Interviewer: What chemical problem does this site pose?

Designer: The target, a STAS domain-containing protein from Bacillaceae, presents helices on which exposed leucines lie beside glutamates, glutamines and lysines. A binder has to cover the greasy surface while accommodating its polar neighbours.

Interviewer: The target sequence is: MKDYSEKINYAQYAIDELSVPVVRMTDEIGILPLVGDLDTKRAQHLMESALEKGSQYKLKWLILDLSAVPIIDTMVADQLFKVIAGLQLLGIEVFISGIRPEIAQTMVSLGIKTEEIRSFSSLHQAVQYTNLFTRSLI

The starting minibinder, 67 residues long, is: SEALLKILRKIARLIVKQMKEKNDKKKFEELMEKFAKLFRKTFGDDAEDELEKIIAEAFDKYDSPNN

Computed backbone of the complex, before any changes:
């Protein structure tokens, strides 16, 4: 009956968490591509994964790529940015890429300043910026 | 919400772990002050008792000789 649907939901939930890994670009730079609709639950679990993997890998930089997120409501964005601020307390510099005008307006309405969280219109720009700090090119 | 609170508690515990490894009490105190500001911005003044518990636990763990 309805008890079995809860068990099925737990399985789907676990699969969704495992489907968005932190992609390591270098030993110290990670990329977390955010994909699809972000509700409160998904945002919290994605940020828990970022926290865990950021600590495990000892990342210095984490790029949150929003290029595949069509819309983000203000409540979900608020939670996301609060957790981003917490990651920065741990010494993980968080950059946001794929900023659309809608998301930029949400940041302004939440009072988020560029000196708190640096953002870029594209992942390419964010990656180039991190290379200025981790320059060890051959 | 309850999940966001769990995330912020984990951040506080990770601050302790990192600063204990670096043996940098001055930086630990600075980070806990910033954490408290973030916590209050997130949950408001109604959660002050919970914040006080988190801070007390963090300082106790930082000063602990083991674990």
């Amino acid at each position: 009956m309805k008890d079995y649907s809860e068990k099925i939901n737990y399985a789907q939930y676990a699969i969704d968490e495992l489907s968005v890994p932190v992609v390591r670009m270098t030993d110290e730079i990670g990329i977390l591509p955010l994909v699809g609709d972000l509700d409160t639950k998904r945002a919290q679990h994605l940020m828990e994964s970022a926290l865990e993997k950021g600590s495990q890998y000892k990342l210095k930089w984490l790029i949150l790529d929003l290029s595949a997120v069509p819309i983000i409501d203000t409540m979900v964005a608020d939670q996301l940015f609060k957790v981003i601020a917490g990651l920065q307390l741990l010494g993980i510099e968080v950059f946001i890429s794929g900023i659309r005008p809608e998301i930029a307006q949400t940041m302004v309405s939440l009072g988020i300043k560029t000196e708190e969280i640096r953002s870029f219109s594209s992942l390419h720009q964010a990656v180039q910026y991190t290379n200025l700090f981790t320059r060890s090119l051959i | 919400s309850e999940a966001l609170l769990k995330i912020l508690r984990k951040i506080a515990r990770l601050i302790v772990k990192q600063m204990k490894e670096k043996n940098d009490k001055k930086k630990f105190e600075e980070l806990m002050e910033k954490f408290a500001k973030l916590f209050r911005k997130t949950f408001g003044d109604d959660a002050e008792d919970e914040l006080e518990k988190i801070i007390a636990e963090a300082f106790d763990k930082y000063d602990s000789p083991n674990n």

How do they meet?

Designer: Binder helix 1 runs along target Q44, E48, L51 and L90, among others, while helix 2 rests on target K82, A85 and L89. All structures and binding effects here are computed, with none measured. Each variant is built from and compared with the incumbent, the best design so far.

Interviewer: Take the binder mutation S1R. The serine only grazes target Q79.

Designer: The predicted effect is negative. The variant has no reliable pose, so contacts cannot tell us why.

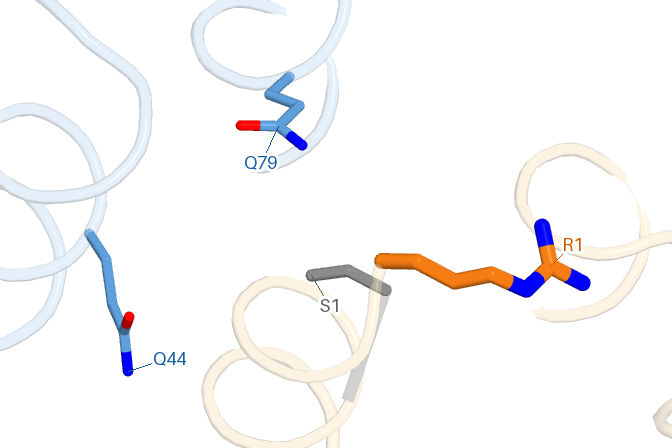
S1R near target Q44 and Q79, with the old side chain gray, the new one orange and target residues blue. Only one of the repeated predictions is pictured each time, with dashes for its possible hydrogen bonds; the text goes by what most predictions agree on, which may be fewer bonds.

Interviewer: What about K41M, in helix 2? The lysine brushes target K82.

Designer: The predicted effect is neutral, and the incumbent stays. M41 makes a backbone hydrogen bond to target K82, without evident benefit.

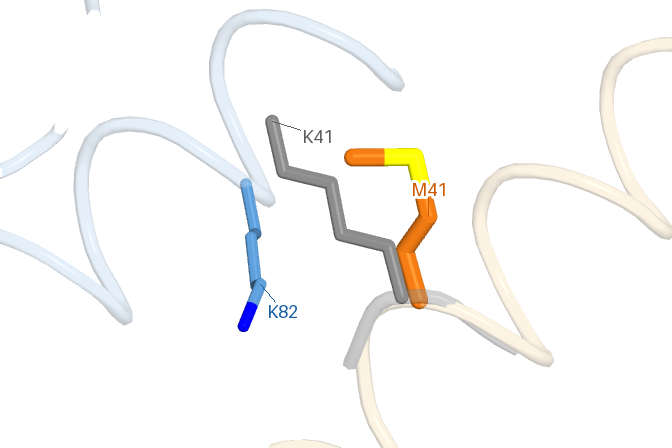
K41M beside target K82.

Interviewer: A3G removes a helix 1 methyl group that rests against target Q44.

Designer: The modelled interface improves, making this the incumbent. G3 hardly reaches target Q44, while binder K10 gains a salt bridge to target E52. Glycine usually costs helix stability, but removing the methyl may let this helix settle more favorably.

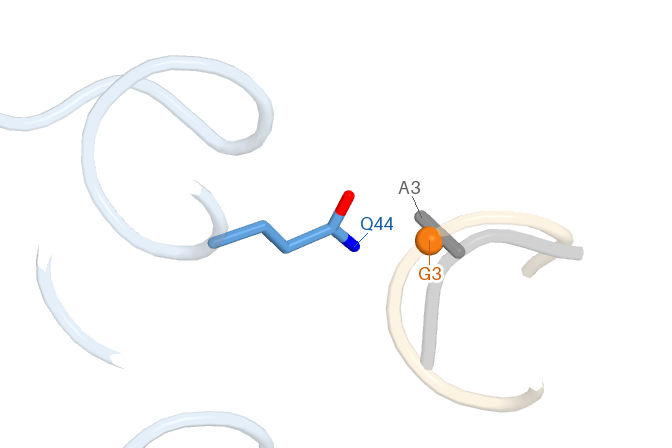
A3G beside target Q44.

Interviewer: K34N shortens a helix 2 residue lying against target L89.

Designer: Here the modelled interface deteriorates. N34 still contacts target L89, but a short amide probably covers a leucine less well than lysine's long hydrocarbon stem.

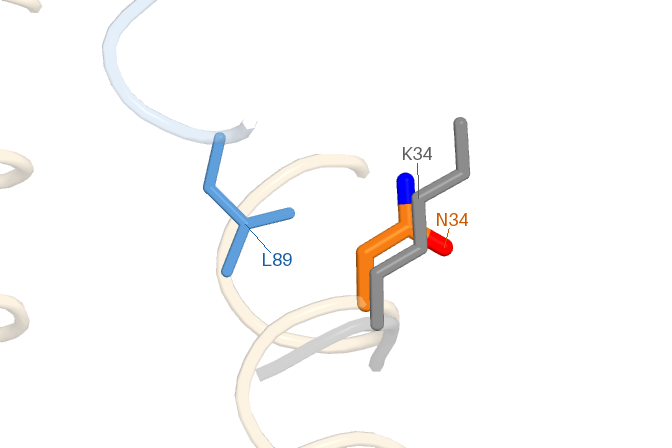
K34N next to target L89.

Interviewer: Now G3T, I7K, K10N and L38Q together. On the target, G3 grazes Q44, I7 contacts Q44, E48 and V83, K10 pairs with E52, and L38 meets A85.

Designer: The predicted effect is strongly negative, with no dependable pose. Making two hydrophobic contacts polar while removing a salt bridge could explain it, though no single mutation can be blamed.

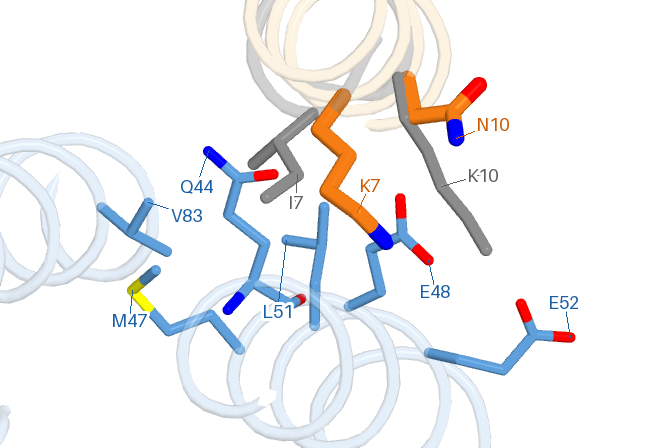
I7K and K10N, overlaid on the earlier pose, near target Q44, E48, E52 and V83.

Interviewer: What of I11A, L31F, K34M and L38I? I11 sits against target L51 and G86, L31 skims target L89, K34 leans on that same leucine, and L38 meets target A85.

Designer: The modelled interface deteriorates sharply, and the binder cannot be placed with confidence. I11A might leave a cavity, but the helix 2 mutations could also disturb the fit.

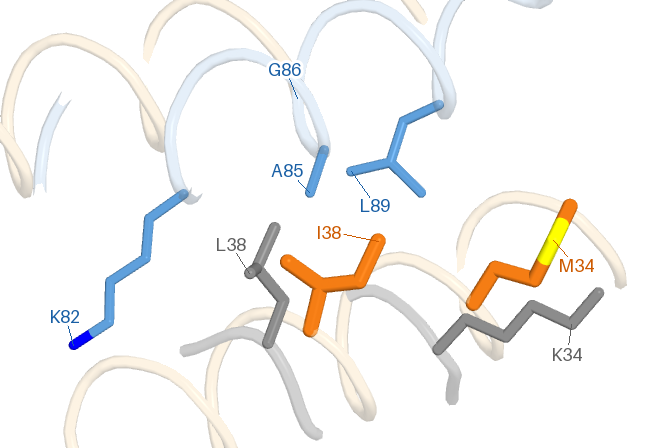
L38I and K34M near target K82, A85, G86 and L89.

Interviewer: And F35V? In the incumbent, this helix 2 ring only just reaches target L89.

Designer: Its predicted effect is negative. V35 keeps the marginal contact, and binder E21 even gains a salt bridge to target K58, so the contacts don't explain it. Perhaps the ring supports the binder's own core.

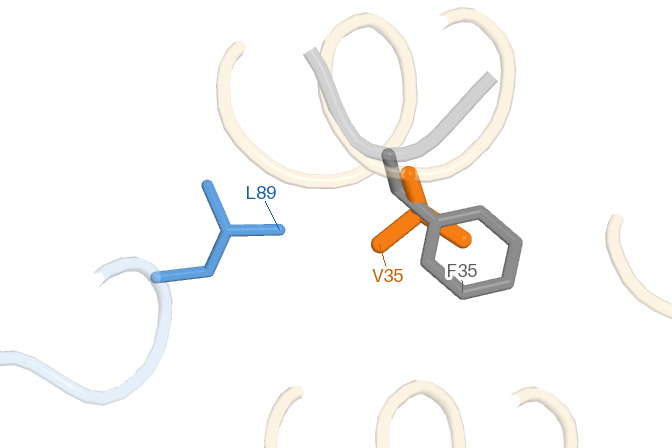
F35V near target L89.

Interviewer: Next come S1E, I7F, Q18I and T42Y. S1 brushes target Q79, I7 contacts target Q44, E48 and V83, Q18 hydrogen-bonds to the backbone of target L90, and T42 rests on target K82.

Designer: A large negative effect is predicted, and the pose is uncertain. The aromatic rings may crowd the interface, and an isoleucine side chain cannot make glutamine's hydrogen bond. Their contributions can't be separated.

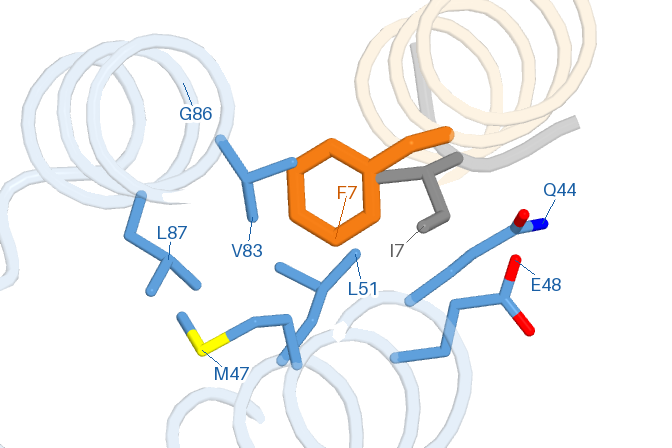
I7F among target Q44, M47, E48, L51 and V83.

Interviewer: K34R returns to the lysine lying on target L89.

Designer: The modelled interface is essentially unchanged, so K34 stays. R34 also lies on that leucine. Arginine has a long stem, which may be why it is tolerated where asparagine is not.

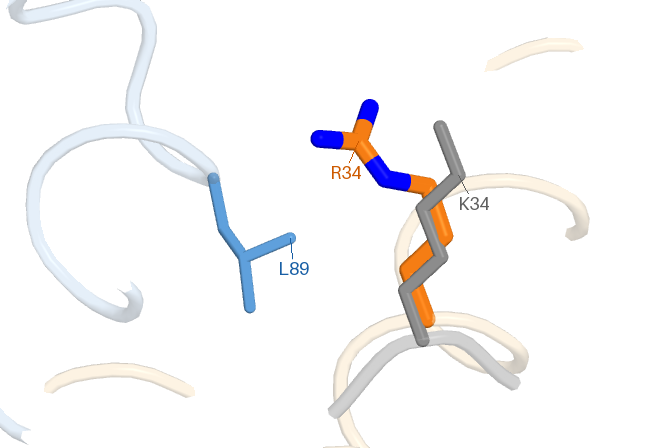
K34R against target L89.

Interviewer: Consider I7K, L14V, Q18F and L38M. I7 touches target Q44, E48 and V83, and L14 covers target L51, S55 and L90. Q18 bonds to the target L90 backbone, and L38 meets target A85.

Designer: The modelled interface deteriorates severely, leaving no trustworthy pose. Plausible causes include a charge in a partly greasy site, a shorter reach at position 14 and a missing hydrogen bond.

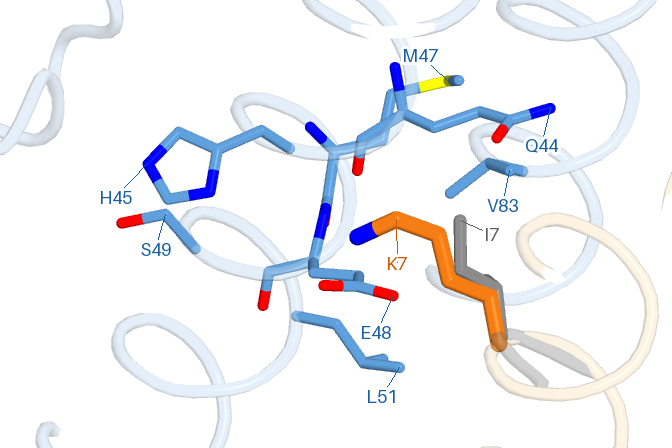
I7K, overlaid on the earlier pose, among target Q44, M47, E48 and V83.

Interviewer: L4M changes a leucine near the start of helix 1 that contacts target Q79.

Designer: The predicted effect is strongly positive, and this becomes the incumbent. M4 keeps target Q79 and also reaches target V83. Methionine is longer than leucine and unbranched, so it probably bends toward hydrophobic surface that leucine misses.

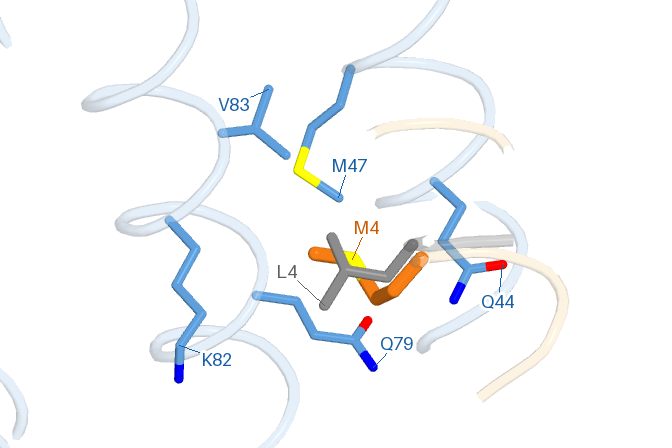
L4M near target Q79, K82 and V83.

Interviewer: What does Q18D do? The glutamine lies against target L90 and hydrogen-bonds to its backbone.

Designer: The modelled interface deteriorates. D18 loses the bond and scarcely touches target L90. Aspartate is shorter and, when charged, has no side-chain donor, so reach and hydrogen bonding may both matter.

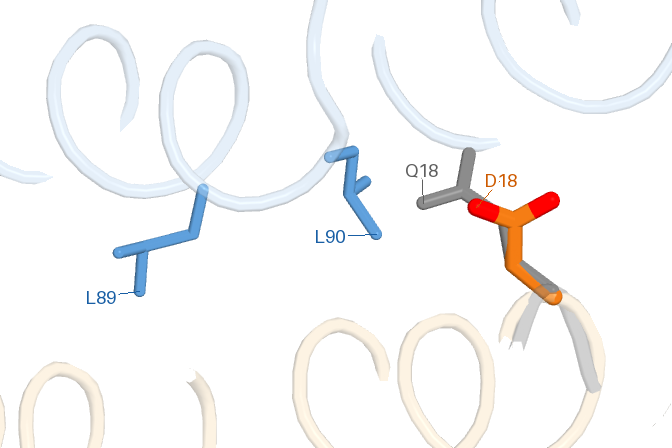
Q18D beside target L89 and L90.

Interviewer: Then M4T, I7K, K10N and Q18M. M4 contacts target Q79 and V83, and I7 now touches target Q44, M47, E48 and V83. K10 engages target L51 and E52, and Q18 holds target L90.

Designer: The predicted effect is heavily negative, and no convincing pose emerges. Contact residues change all along helix 1, which likely unseats it. Every variant so far with I7K fares badly, but always alongside other mutations.

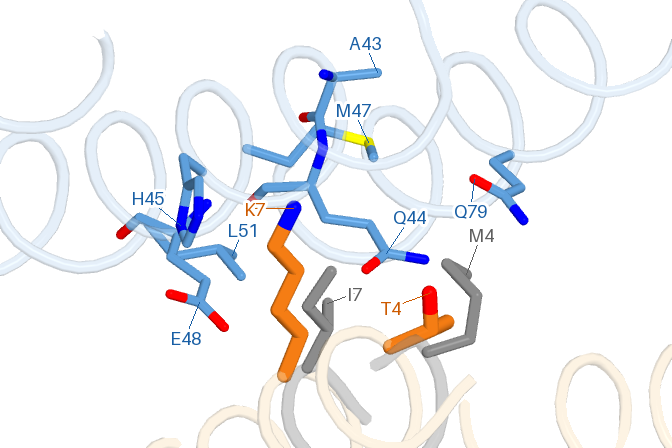
M4T and I7K, overlaid on the earlier pose, near target Q44, M47, E48 and Q79.

Interviewer: K22A trims a lysine at the end of helix 1 with no persistent target contact.

Designer: The modelled interface holds steady, and the incumbent remains. A22 makes no lasting contact either, presumably because it lies outside the site.

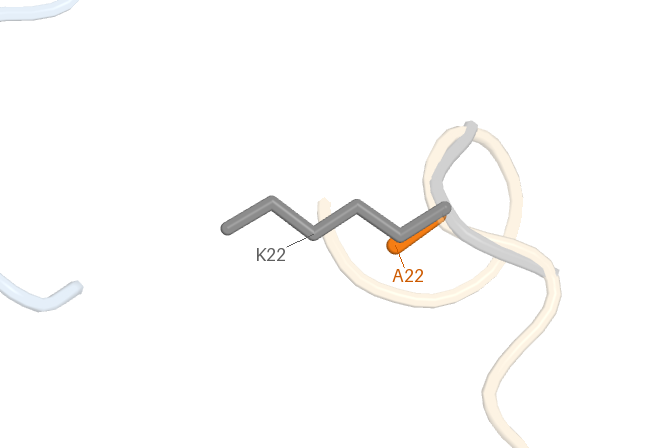
K22A, with no target residue close enough to draw.

Interviewer: How about K6R, K10L, L31V and K41E? K6 rests on target E48 and forms a salt bridge with it. K10 touches target L51 and pairs with target E52. L31 and K41 graze target L89 and K82, respectively.

Designer: The modelled interface improves, and all four enter the incumbent. R6 keeps the bridge to target E48. L10 gives up its bridge but lies across target E48, L51 and E52, while V31 and E41 remain marginal. Leucine may gain by covering the target leucine and the glutamates' carbon stems, though no variant isolates it.

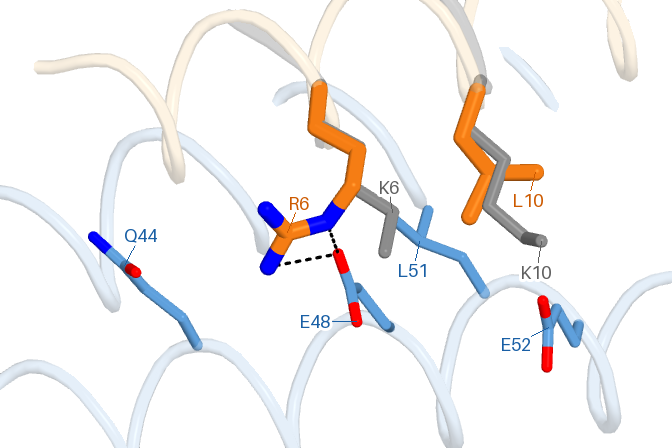
K10L and K6R near target Q44, E48, L51 and E52.

Interviewer: K53Q is in helix 3, where the lysine has no regular contact with the target.

Designer: The predicted effect is neutral, so it isn't kept. Q53 stays out of the interface. Binder I7 picks up target M47 and binder F35 picks up target L89, with no clear gain.

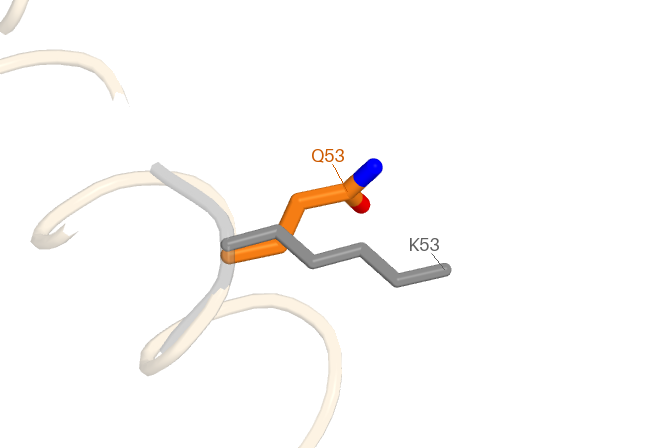
K53Q, with no target residue within drawing range.

Interviewer: Now G3A, M4L, L10V and E41R. G3 skims target Q44 and E48, M4 contacts target Q79, L10 spans target E48, L51 and E52, and E41 brushes target K82.

Designer: The modelled interface deteriorates greatly. A3 meets target Q44, L4 meets target Q79 and K82, V10 loses target E52, and R41 has no stable contact. Binder I7 trades target E48 for Q79, and binder R13 gains a bridge to target E52. Undoing two individually favorable mutations probably contributes, whatever new contacts appear.

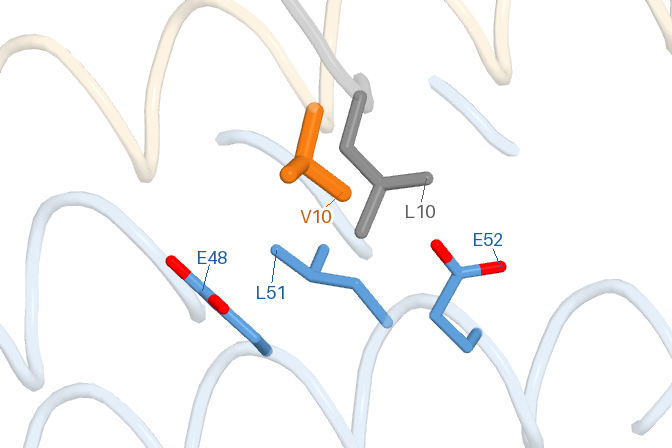
L10V beside target E48, L51 and E52.

Interviewer: N23G alters a loop residue with no sustained target contact.

Designer: Little changes in the modelled interface, and N23 stays. G23 also lacks a steady contact. Binder F35 comes against target L89, again without apparent benefit.

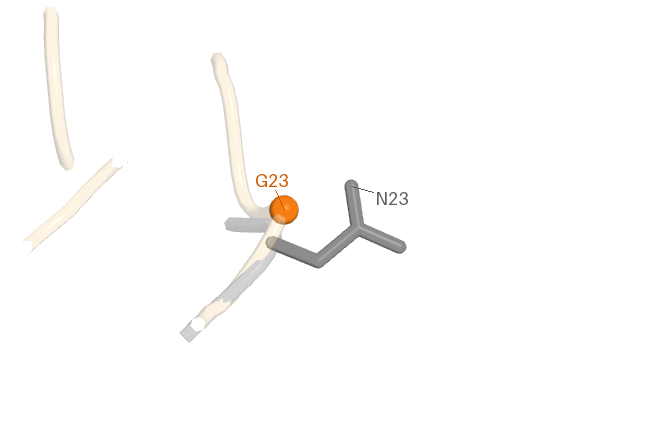
N23G, with no target residue near enough to show.

Interviewer: And K34Q, at the lysine resting on target L89?

Designer: A neutral effect is predicted, so the incumbent stands. Q34 keeps that contact. Glutamine is uncharged like asparagine but one carbon longer, suggesting that length matters more than charge here.

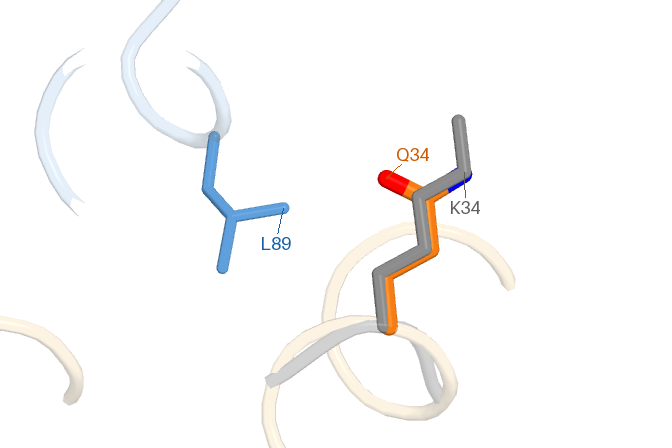
K34Q against target L89.

Interviewer: Which design comes out best overall?

Designer: The one carrying A3G, L4M, K6R, K10L, L31V and K41E. Its interface is confidently modelled and greatly improves on the start. Its sequence is: SEGMLRILRLIARLIVKQMKEKNDKKKFEEVMEKFAKLFRETFGDDAEDELEKIIAEAFDKYDSPNN

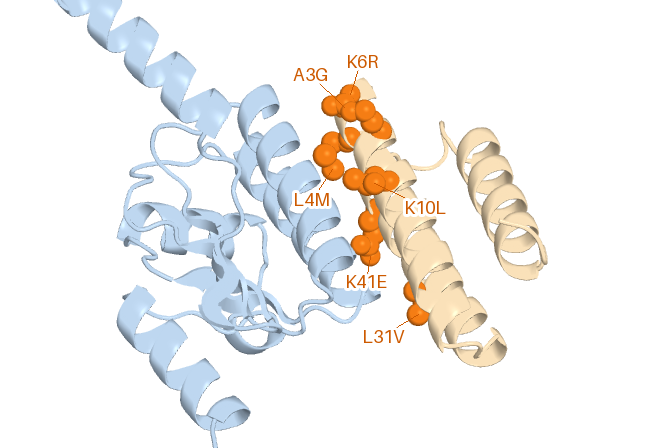
The final complex, with the target pale blue, the binder pale orange and side chains that differ from the start as orange spheres.

Interviewer: So what does this target want from a binder?

Designer: The predictions favor a hydrophobic stripe on helix 1: M4 on target Q79, I7 on target Q44 and E48, L10, I11 and L14 around target L51, and I15 on target L89. The clearest single gains come from flexible methionine at position 4 and tiny glycine at 3. Polar residues border the stripe, with R6 pairing with target E48, E21 with target K58, and Q18 bonding to the target L90 backbone.

On helix 2, the models favor a long side chain at 34 over target L89 and phenylalanine over valine at 35, with L38 and T42 covering target A85 and K82. They argue against arginine at 1, aspartate at 18 and asparagine at 34. They also disfavor combinations that shrink the hydrophobic contacts, make them aromatic or turn them polar, although the cost of each such mutation alone remains unknown.